# Mutating a nanobody against the Helcococcus protease Prp

Target, the ribosomal-processing cysteine protease Prp from Helcococcus: MIKVKIYTKKDIIKGFEITGHALYADPGNDIVCSAVTMLAVNTIDTFTDILMKEDDINYVFDNNLAKLLLKEDENIENNHDSQLILKKFELGIKSLVKHYGKFIRVDYMEV

Starting nanobody (both chains numbered sequentially): EVQLVESGGGLVQAGGSLRLSCVASGINISNNQMAWYRQPPGNERDWVATIVGKMIVYADSVKGRFTVSRDNAKNTLYLQMNSLEPEDTATYYCWDFNNDIWGQGTLVTVSS

Predicted starting complex, target first:
Amino acid sequence: MIKVKIYTKKDIIKGFEITGHALYADPGNDIVCSAVTMLAVNTIDTFTDILMKEDDINYVFDNNLAKLLLKEDENIENNHDSQLILKKFELGIKSLVKHYGKFIRVDYMEV
Amino acid sequence: EVQLVESGGGLVQAGGSLRLSCVASGINISNNQMAWYRQPPGNERDWVATIVGKMIVYADSVKGRFTVSRDNAKNTLYLQMNSLEPEDTATYYCWDFNNDIWGQGTLVTVSS
């Protein structure tokens, strides 16, 4: 069971947290685990390697946890590109719910 | 006792509308991932729609005709079904994914 928390503050996305199965690819991993892992890694890497905003986020990626949170700063939180990338992440989760909804649990957490 | 109770099913002519309700007791469903499924006579249970927070996802067969909503004050999930077709005939179930609890279902029959 893959568990996805989406952290929100009013109308913005603050970040995400993914747990439930090993996030590192092992022999026999299912499609949902691989897809969620790729979404998480790609989102984190976009902040660090494309947007060059590593200083704007707190993040963790290991075998049991993938997490990203925007730092508490109005300019960071309301940045257009950061919100676009986080909304793109949310759209990816929505697609997985549509196609694999029995295997993925989503929680929205207002912070 | 935790339970989900569906209601609002019945006989309706093609092109008509129905609104189904799913009332939860013993749990609060406001933040839960909830779904509607349907089981046509003699067939397996098919996914209809899922709602969690502001995310709502529909099966292609019902998109544009069905609308899911939730009333947190009444601890109730709704399915508004418009432009009903005979192929929509089924027993409709609500499912709380977080607690793995199903309702007993409500029958919808769409006649031509």

All structures and binding effects here are model predictions, and experiments might show otherwise.

## Round 1

With Phe97His, predicted binding stayed about level. In CDR3, Phe97 had rested against the target's Met1, Lys102, Ile104 and Arg105. Histidine kept Met1 and Arg105 and hydrogen-bonded to the backbone of Gly101 and Lys102, apparently an even trade of packing for polar contact. The starting design remained the parent, the best so far on which each round built.

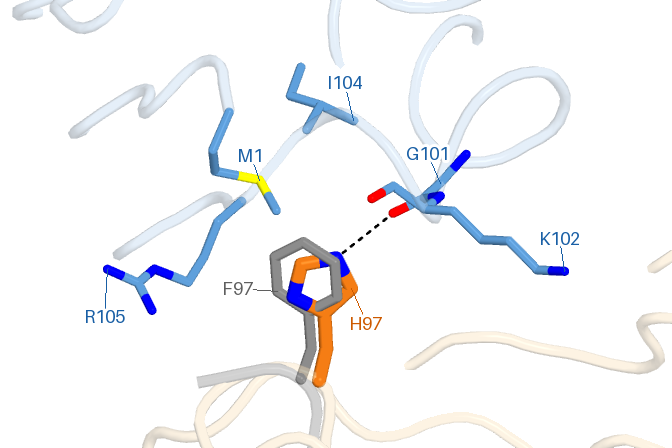
Phe97His (old side chain gray, new orange) among target residues Met1, Gly101, Lys102, Ile104 and Arg105 (blue). Dashes in these pictures mark polar contacts in a single prediction; the text goes by what most predictions agree on, which may be fewer bonds.

## Round 2

The complex bearing Ser30Lys was predicted to be about as tight as the parent's. Neither side chain at this CDR1 position made lasting contact with the target, and the mutation was dropped.

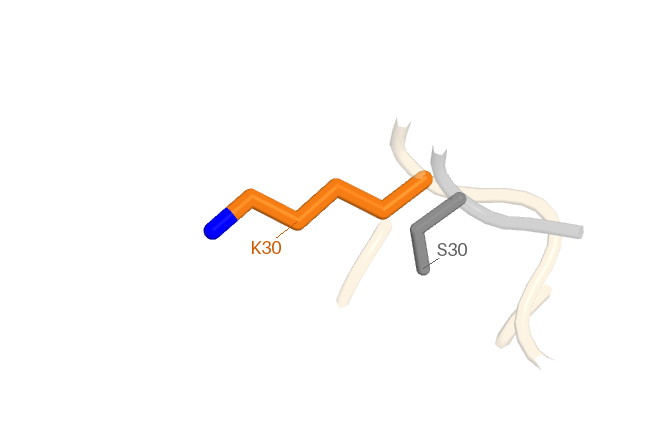
Ser30Lys, with no target residue near enough to draw.

## Round 3

Phe97Asn+Asn98Tyr was expected to leave the nanobody far less able to bind. Both original CDR3 residues had leaned on the target's Arg105, and the variant could not be placed reliably. Losing the ring at 97 or adding one at 98 could have been responsible. Neither was kept.

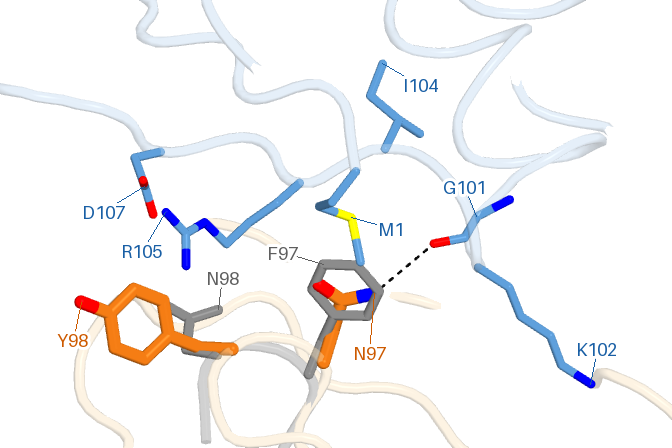
Phe97Asn+Asn98Tyr near target Met1, Lys102, Ile104, Arg105 and Asp107.

## Round 4

For Val57Tyr, the model expected binding to fall sharply. Val57 in CDR2 had sat against Lys94, Val97 and Lys98 of the target helix. No trustworthy complex emerged, perhaps because that spot had no room for a large ring, so valine stayed.

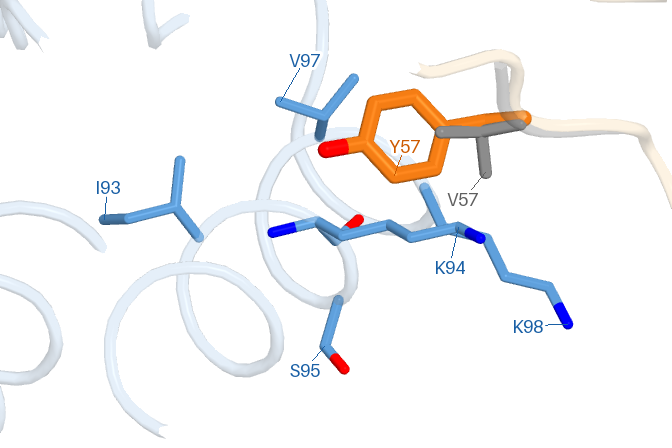
Val57Tyr, overlaid on the parent's pose, beside target Lys94, Val97 and Lys98.

## Round 5

With Phe97Tyr, predicted binding dropped steeply. The binding mode became uncertain, although only a hydroxyl had been added. Since histidine had been tolerated, I suspect the trouble was length rather than polarity, in the space by the target's Met1 and Lys102. The parent stood.

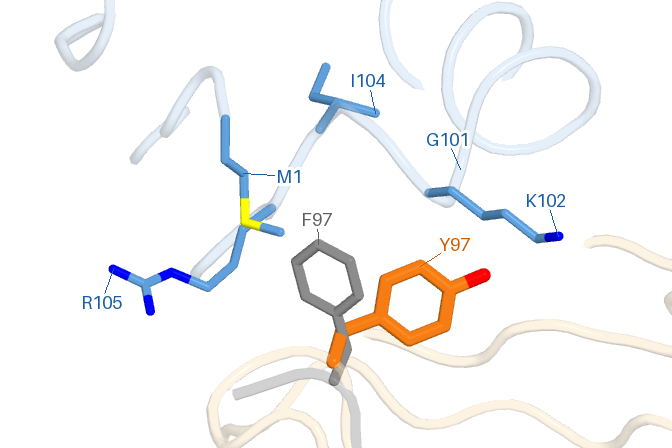
Phe97Tyr among target Met1, Gly101, Lys102, Ile104 and Arg105.

## Round 6

The complex bearing Thr50Ser+Ile56Thr was predicted to be much looser than the parent's. In CDR2, Thr50 had touched the target's Val97, while Ile56 only grazed its Lys94. Both mutations removed nonpolar surface, but with no dependable structure I could not apportion the loss. Both were discarded.

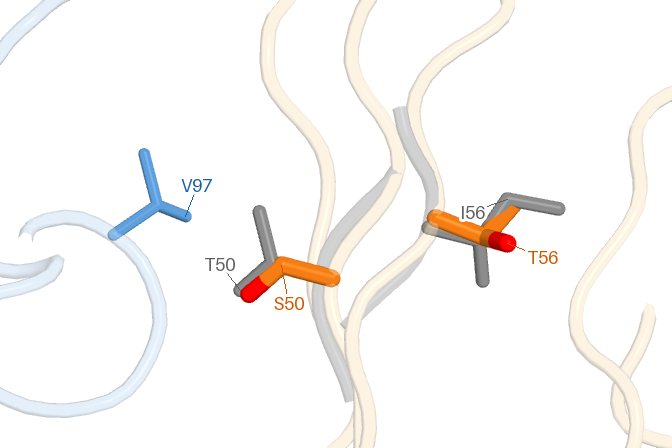
Thr50Ser+Ile56Thr with target Val97.

## Round 7

Val52Ala+Phe97His was expected to leave the nanobody better able to bind. Val52 in CDR2 had contacted Val106 and Tyr108 on the target strand, whereas alanine touched only Val106. His97 again bonded to the backbone of target Gly101 and Lys102, and lay against Met1, Lys102 and Arg105.

Because Phe97His alone had been neutral, the gain pointed to Ala52, by itself or in concert with the histidine. A smaller side chain may have let the nanobody settle more comfortably against the strand. This variant became the parent.

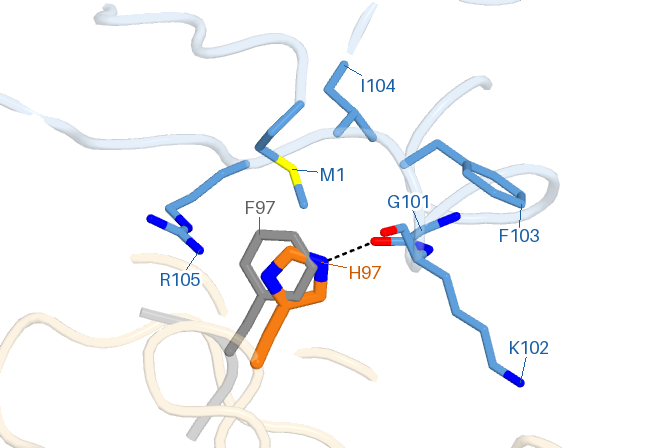
Phe97His among target Met1, Gly101, Lys102, Ile104 and Arg105.

## Round 8

For Gly53Asp+His97Ala, the model expected binding to fall. Gly53 in CDR2 had only brushed the target's Tyr108, and aspartate lay against that residue and hydrogen-bonded to its backbone. Ala97, however, gave up the histidine's hydrogen bonds and packing, retaining just a glancing contact with target Met1. The nanobody's Gln33 also lost its bond to the target's Gly101 backbone. Those losses plausibly outweighed the new contacts, though the mutations were not tested separately. Neither was retained.

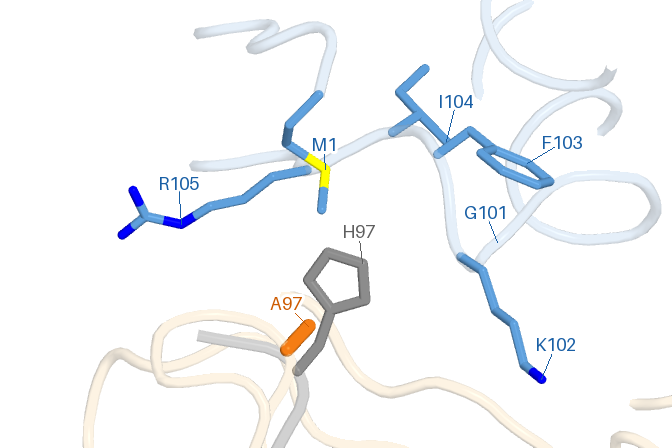
His97Ala near target Met1, Gly101, Lys102 and Arg105.

## Round 9

With Lys54Trp+His97Asp, predicted binding went down a long way. Lys54 in CDR2 had lain along the target's Tyr108, and the variant found no convincing position. Aspartate might seem suited to the target's Lys102 and Arg105, but it has no ring and, when charged, cannot donate hydrogen bonds to backbone carbonyls. The bulky tryptophan could equally have been at fault, and the pair was set aside.

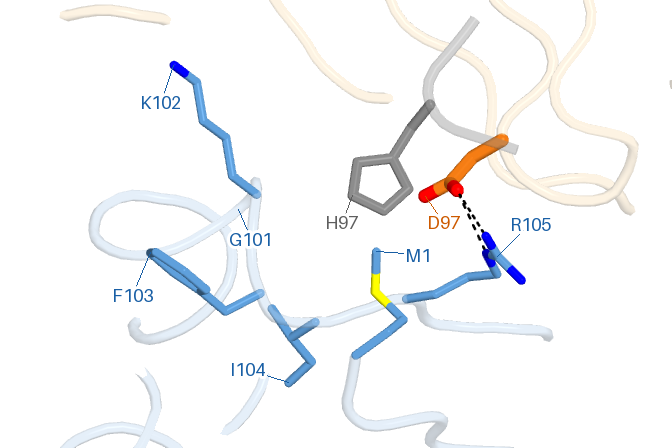
His97Asp near target Met1, Gly101, Lys102 and Arg105.

## Round 10

The complex bearing Thr50Gly+Lys54Tyr was predicted to be far looser, and its geometry was unreliable. Glycine removed the side chain that had met the target's Val97, while tyrosine replaced a flexible, positive chain beside target Tyr108 with a rigid, neutral ring. Either might have been costly, and the parent was unchanged.

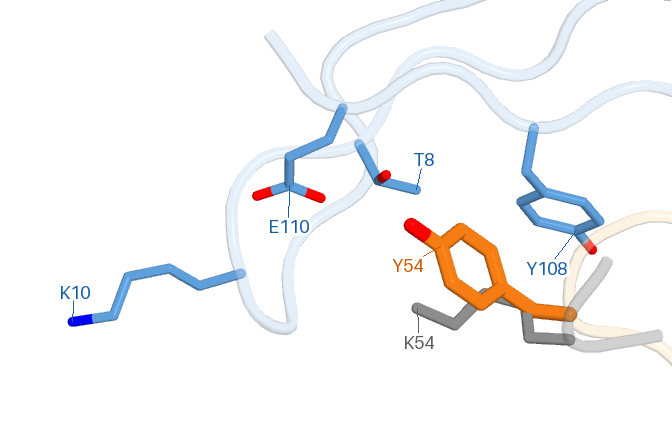
Lys54Tyr, overlaid on the parent's pose, near target Thr8, Lys10, Tyr108 and Glu110.

## Round 11

Met55Leu was expected to leave the nanobody less able to bind. Both side chains at this CDR2 position touched the target's Ile93, Lys94, Val97 and Tyr108, and the variant even gained a backbone hydrogen bond between its Asn98 and target Arg105. The contacts therefore did not explain the decline. Unbranched methionine may simply have fitted better between helix and strand, and it was kept.

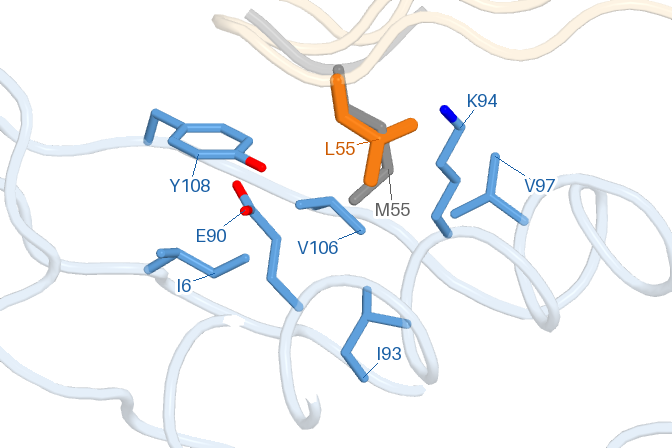
Met55Leu among target Ile93, Lys94, Val97, Val106 and Tyr108.

## Round 12

For Lys54Asp+Met55Leu, the model expected binding to fall heavily. The parent's contacts with target Tyr108 and the helix gave way to an uncertain arrangement. Leucine alone had cost less, so aspartate probably added to the damage, perhaps by placing a short, negative side chain near the target's Glu90. Neither mutation went forward.

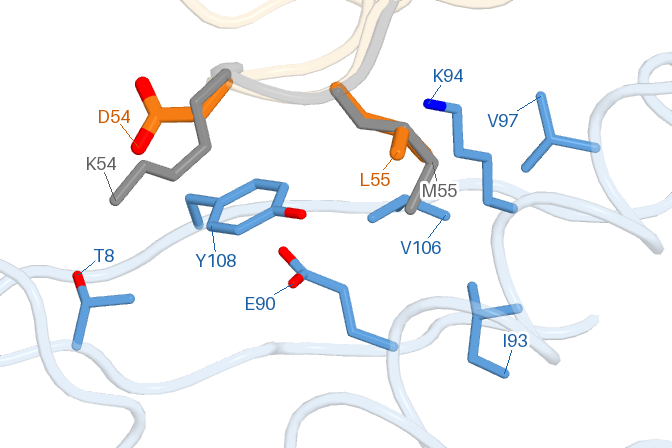
Lys54Asp+Met55Leu, overlaid on the parent's pose, near target Glu90, Ile93, Lys94, Val97 and Tyr108.

## Round 13

With Lys54Arg, predicted binding went up. Arginine preserved the lysine's contact with target Tyr108, and added a salt bridge to Glu90 on the helix and a hydrogen bond to the backbone of Asp11 in a loop. Its longer reach and broad guanidinium group probably let it engage both partners at once. That reading also fitted the poor predictions for variants carrying tryptophan, tyrosine or aspartate here. This became the new parent.

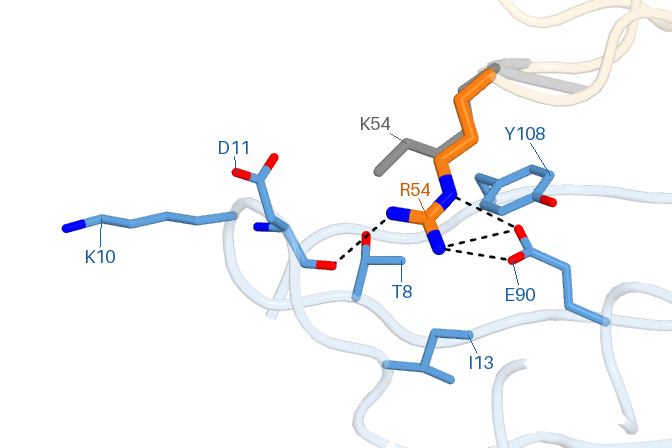
Lys54Arg among target Lys10, Asp11, Ile13, Glu90 and Tyr108.

## Round 14

The complex bearing His97Lys was predicted to be much looser than the parent's, with no credible placement. Lysine can donate hydrogen bonds, but it replaced a compact ring with a long, positive chain beside the target's Lys102 and Arg105. Poor shape and charge repulsion were both plausible causes. Histidine stayed.

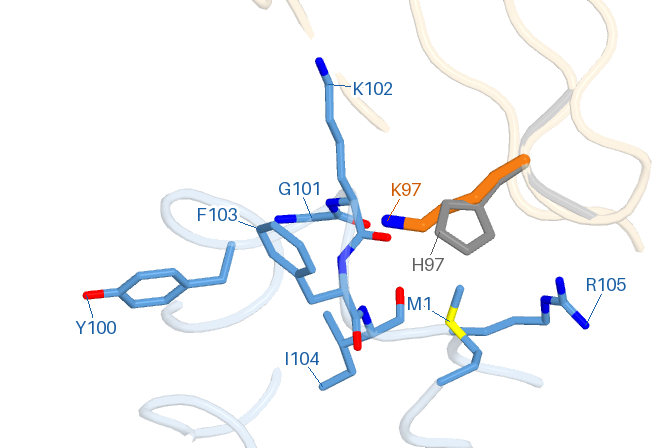
His97Lys, overlaid on the parent's pose, near target Met1, Gly101, Lys102 and Arg105.

## Round 15

Gln33Tyr was expected to leave the nanobody less able to bind. Gln33 in CDR1 had hydrogen-bonded to the target backbone at Gly101, Ile104 and Val106. Tyrosine kept only the Gly101 bond and pressed against target Val97, Arg105 and Val106, while the nanobody's His97 lost its own bond to Gly101. The strand's exposed backbone seemed better served by an amide, which both donates and accepts hydrogen bonds, so glutamine remained.

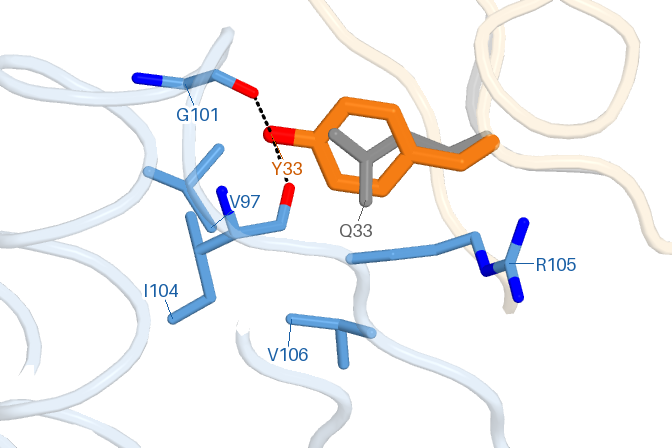
Gln33Tyr among target Val97, Gly101, Ile104, Arg105 and Val106.

## Round 16

For Thr50Gln, the model expected binding to fall markedly. Glutamine still touched the target's Val97, so the contacts offered no explanation. Given the earlier serine and glycine variants, each of which carried another mutation, I would tentatively infer that threonine's small, branched shape suited this spot. It was retained.

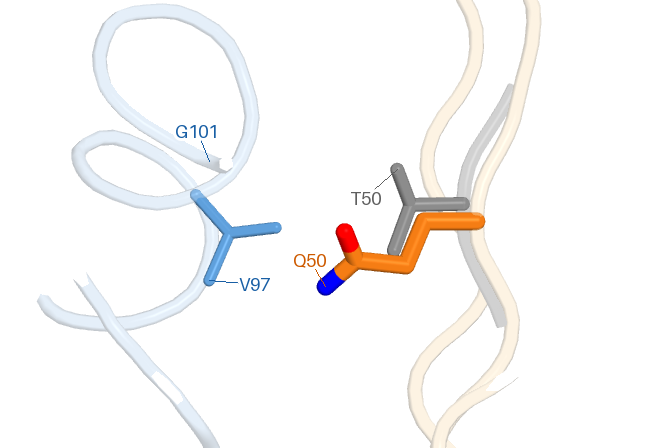
Thr50Gln beside target Val97 and Gly101.

## Round 17

With Gly53Ser+Asn98Phe, predicted binding dropped substantially. Ser53 made fuller contact with target Tyr108 than glycine had, and Phe98 lay against target Arg105 as asparagine had. No lost contact accounted for the result. The CDR2 turn may have needed glycine's flexibility, or position 98 may have been unsuited to a ring. The pair was dropped.

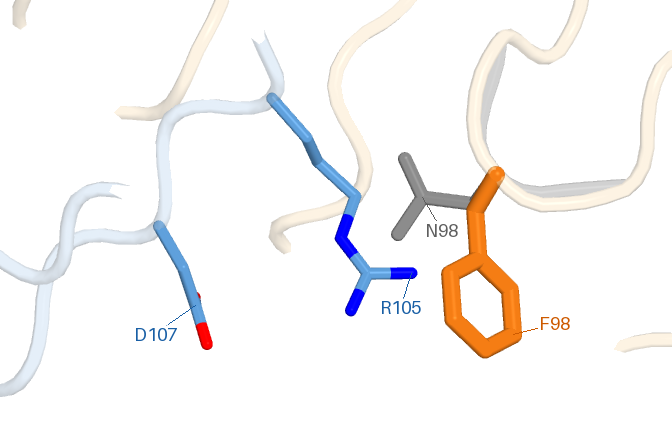
Asn98Phe beside target Arg105 and Asp107.

## Round 18

The complex bearing Asn98Trp was predicted to be looser than the parent's. Tryptophan kept the contact with target Arg105 and reached Asp107, but the neighboring His97 lost its own hold on Arg105. The large ring may have gained surface at its neighbor's expense, and it was not adopted.

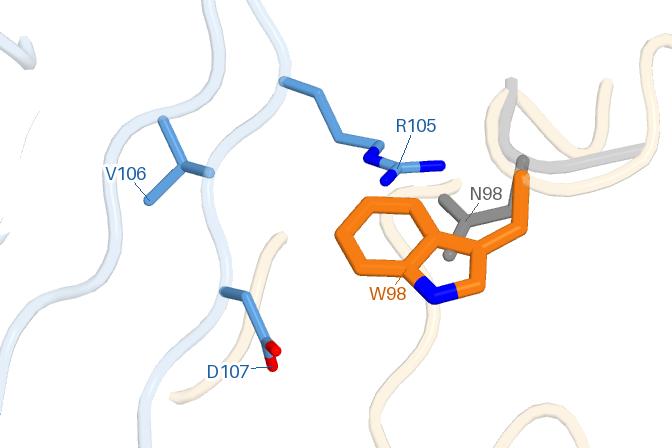
Asn98Trp beside target Arg105, Val106 and Asp107.

## What the target wants

The best design came from round 13 and carried Val52Ala+Lys54Arg+Phe97His. It was predicted to bind far better than the starting nanobody, with moderate confidence in the modelled interface.

Final sequence: EVQLVESGGGLVQAGGSLRLSCVASGINISNNQMAWYRQPPGNERDWVATIAGRMIVYADSVKGRFTVSRDNAKNTLYLQMNSLEPEDTATYYCWDHNNDIWGQGTLVTVSS

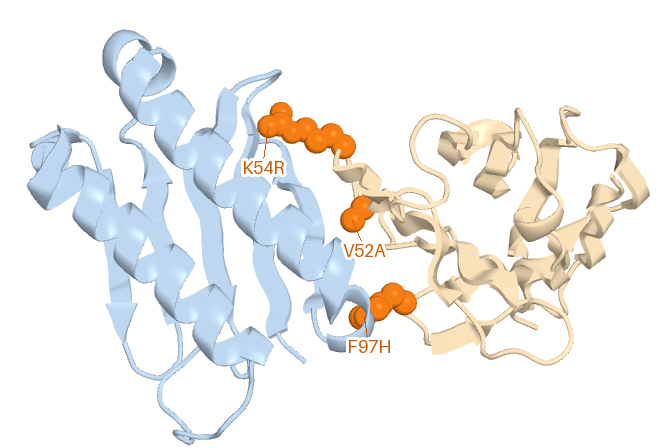
The final complex, with the target pale blue, the nanobody pale orange and the mutated side chains as orange spheres.

Along the target's helix, the predictions favored modest, closely fitting nanobody side chains: Thr50, Met55 and Val57 around target Val97, with methionine also reaching Ile93, Lys94 and Tyr108. The nanobody's Trp47 and Asp60 met target Lys98, and its Tyr37 and Trp95 met Lys102, though these positions were never varied.

At the end of the helix and along the strand, they favored partners for the target's backbone: an amide at nanobody position 33 and a compact ring at 97, where histidine matched phenylalanine on its own. They also favored a small residue at 52, facing target Val106, and arginine at 54, bridging target Glu90 and Asp11.

They argued against added bulk at 33, 50, 57 and 98, leucine at 55, and tyrosine or lysine at 97. Variants that shrank 50 or 97, replaced Gly53, or put an aromatic or acidic residue at 54 also fared poorly, but always alongside another mutation, so those warnings are less certain.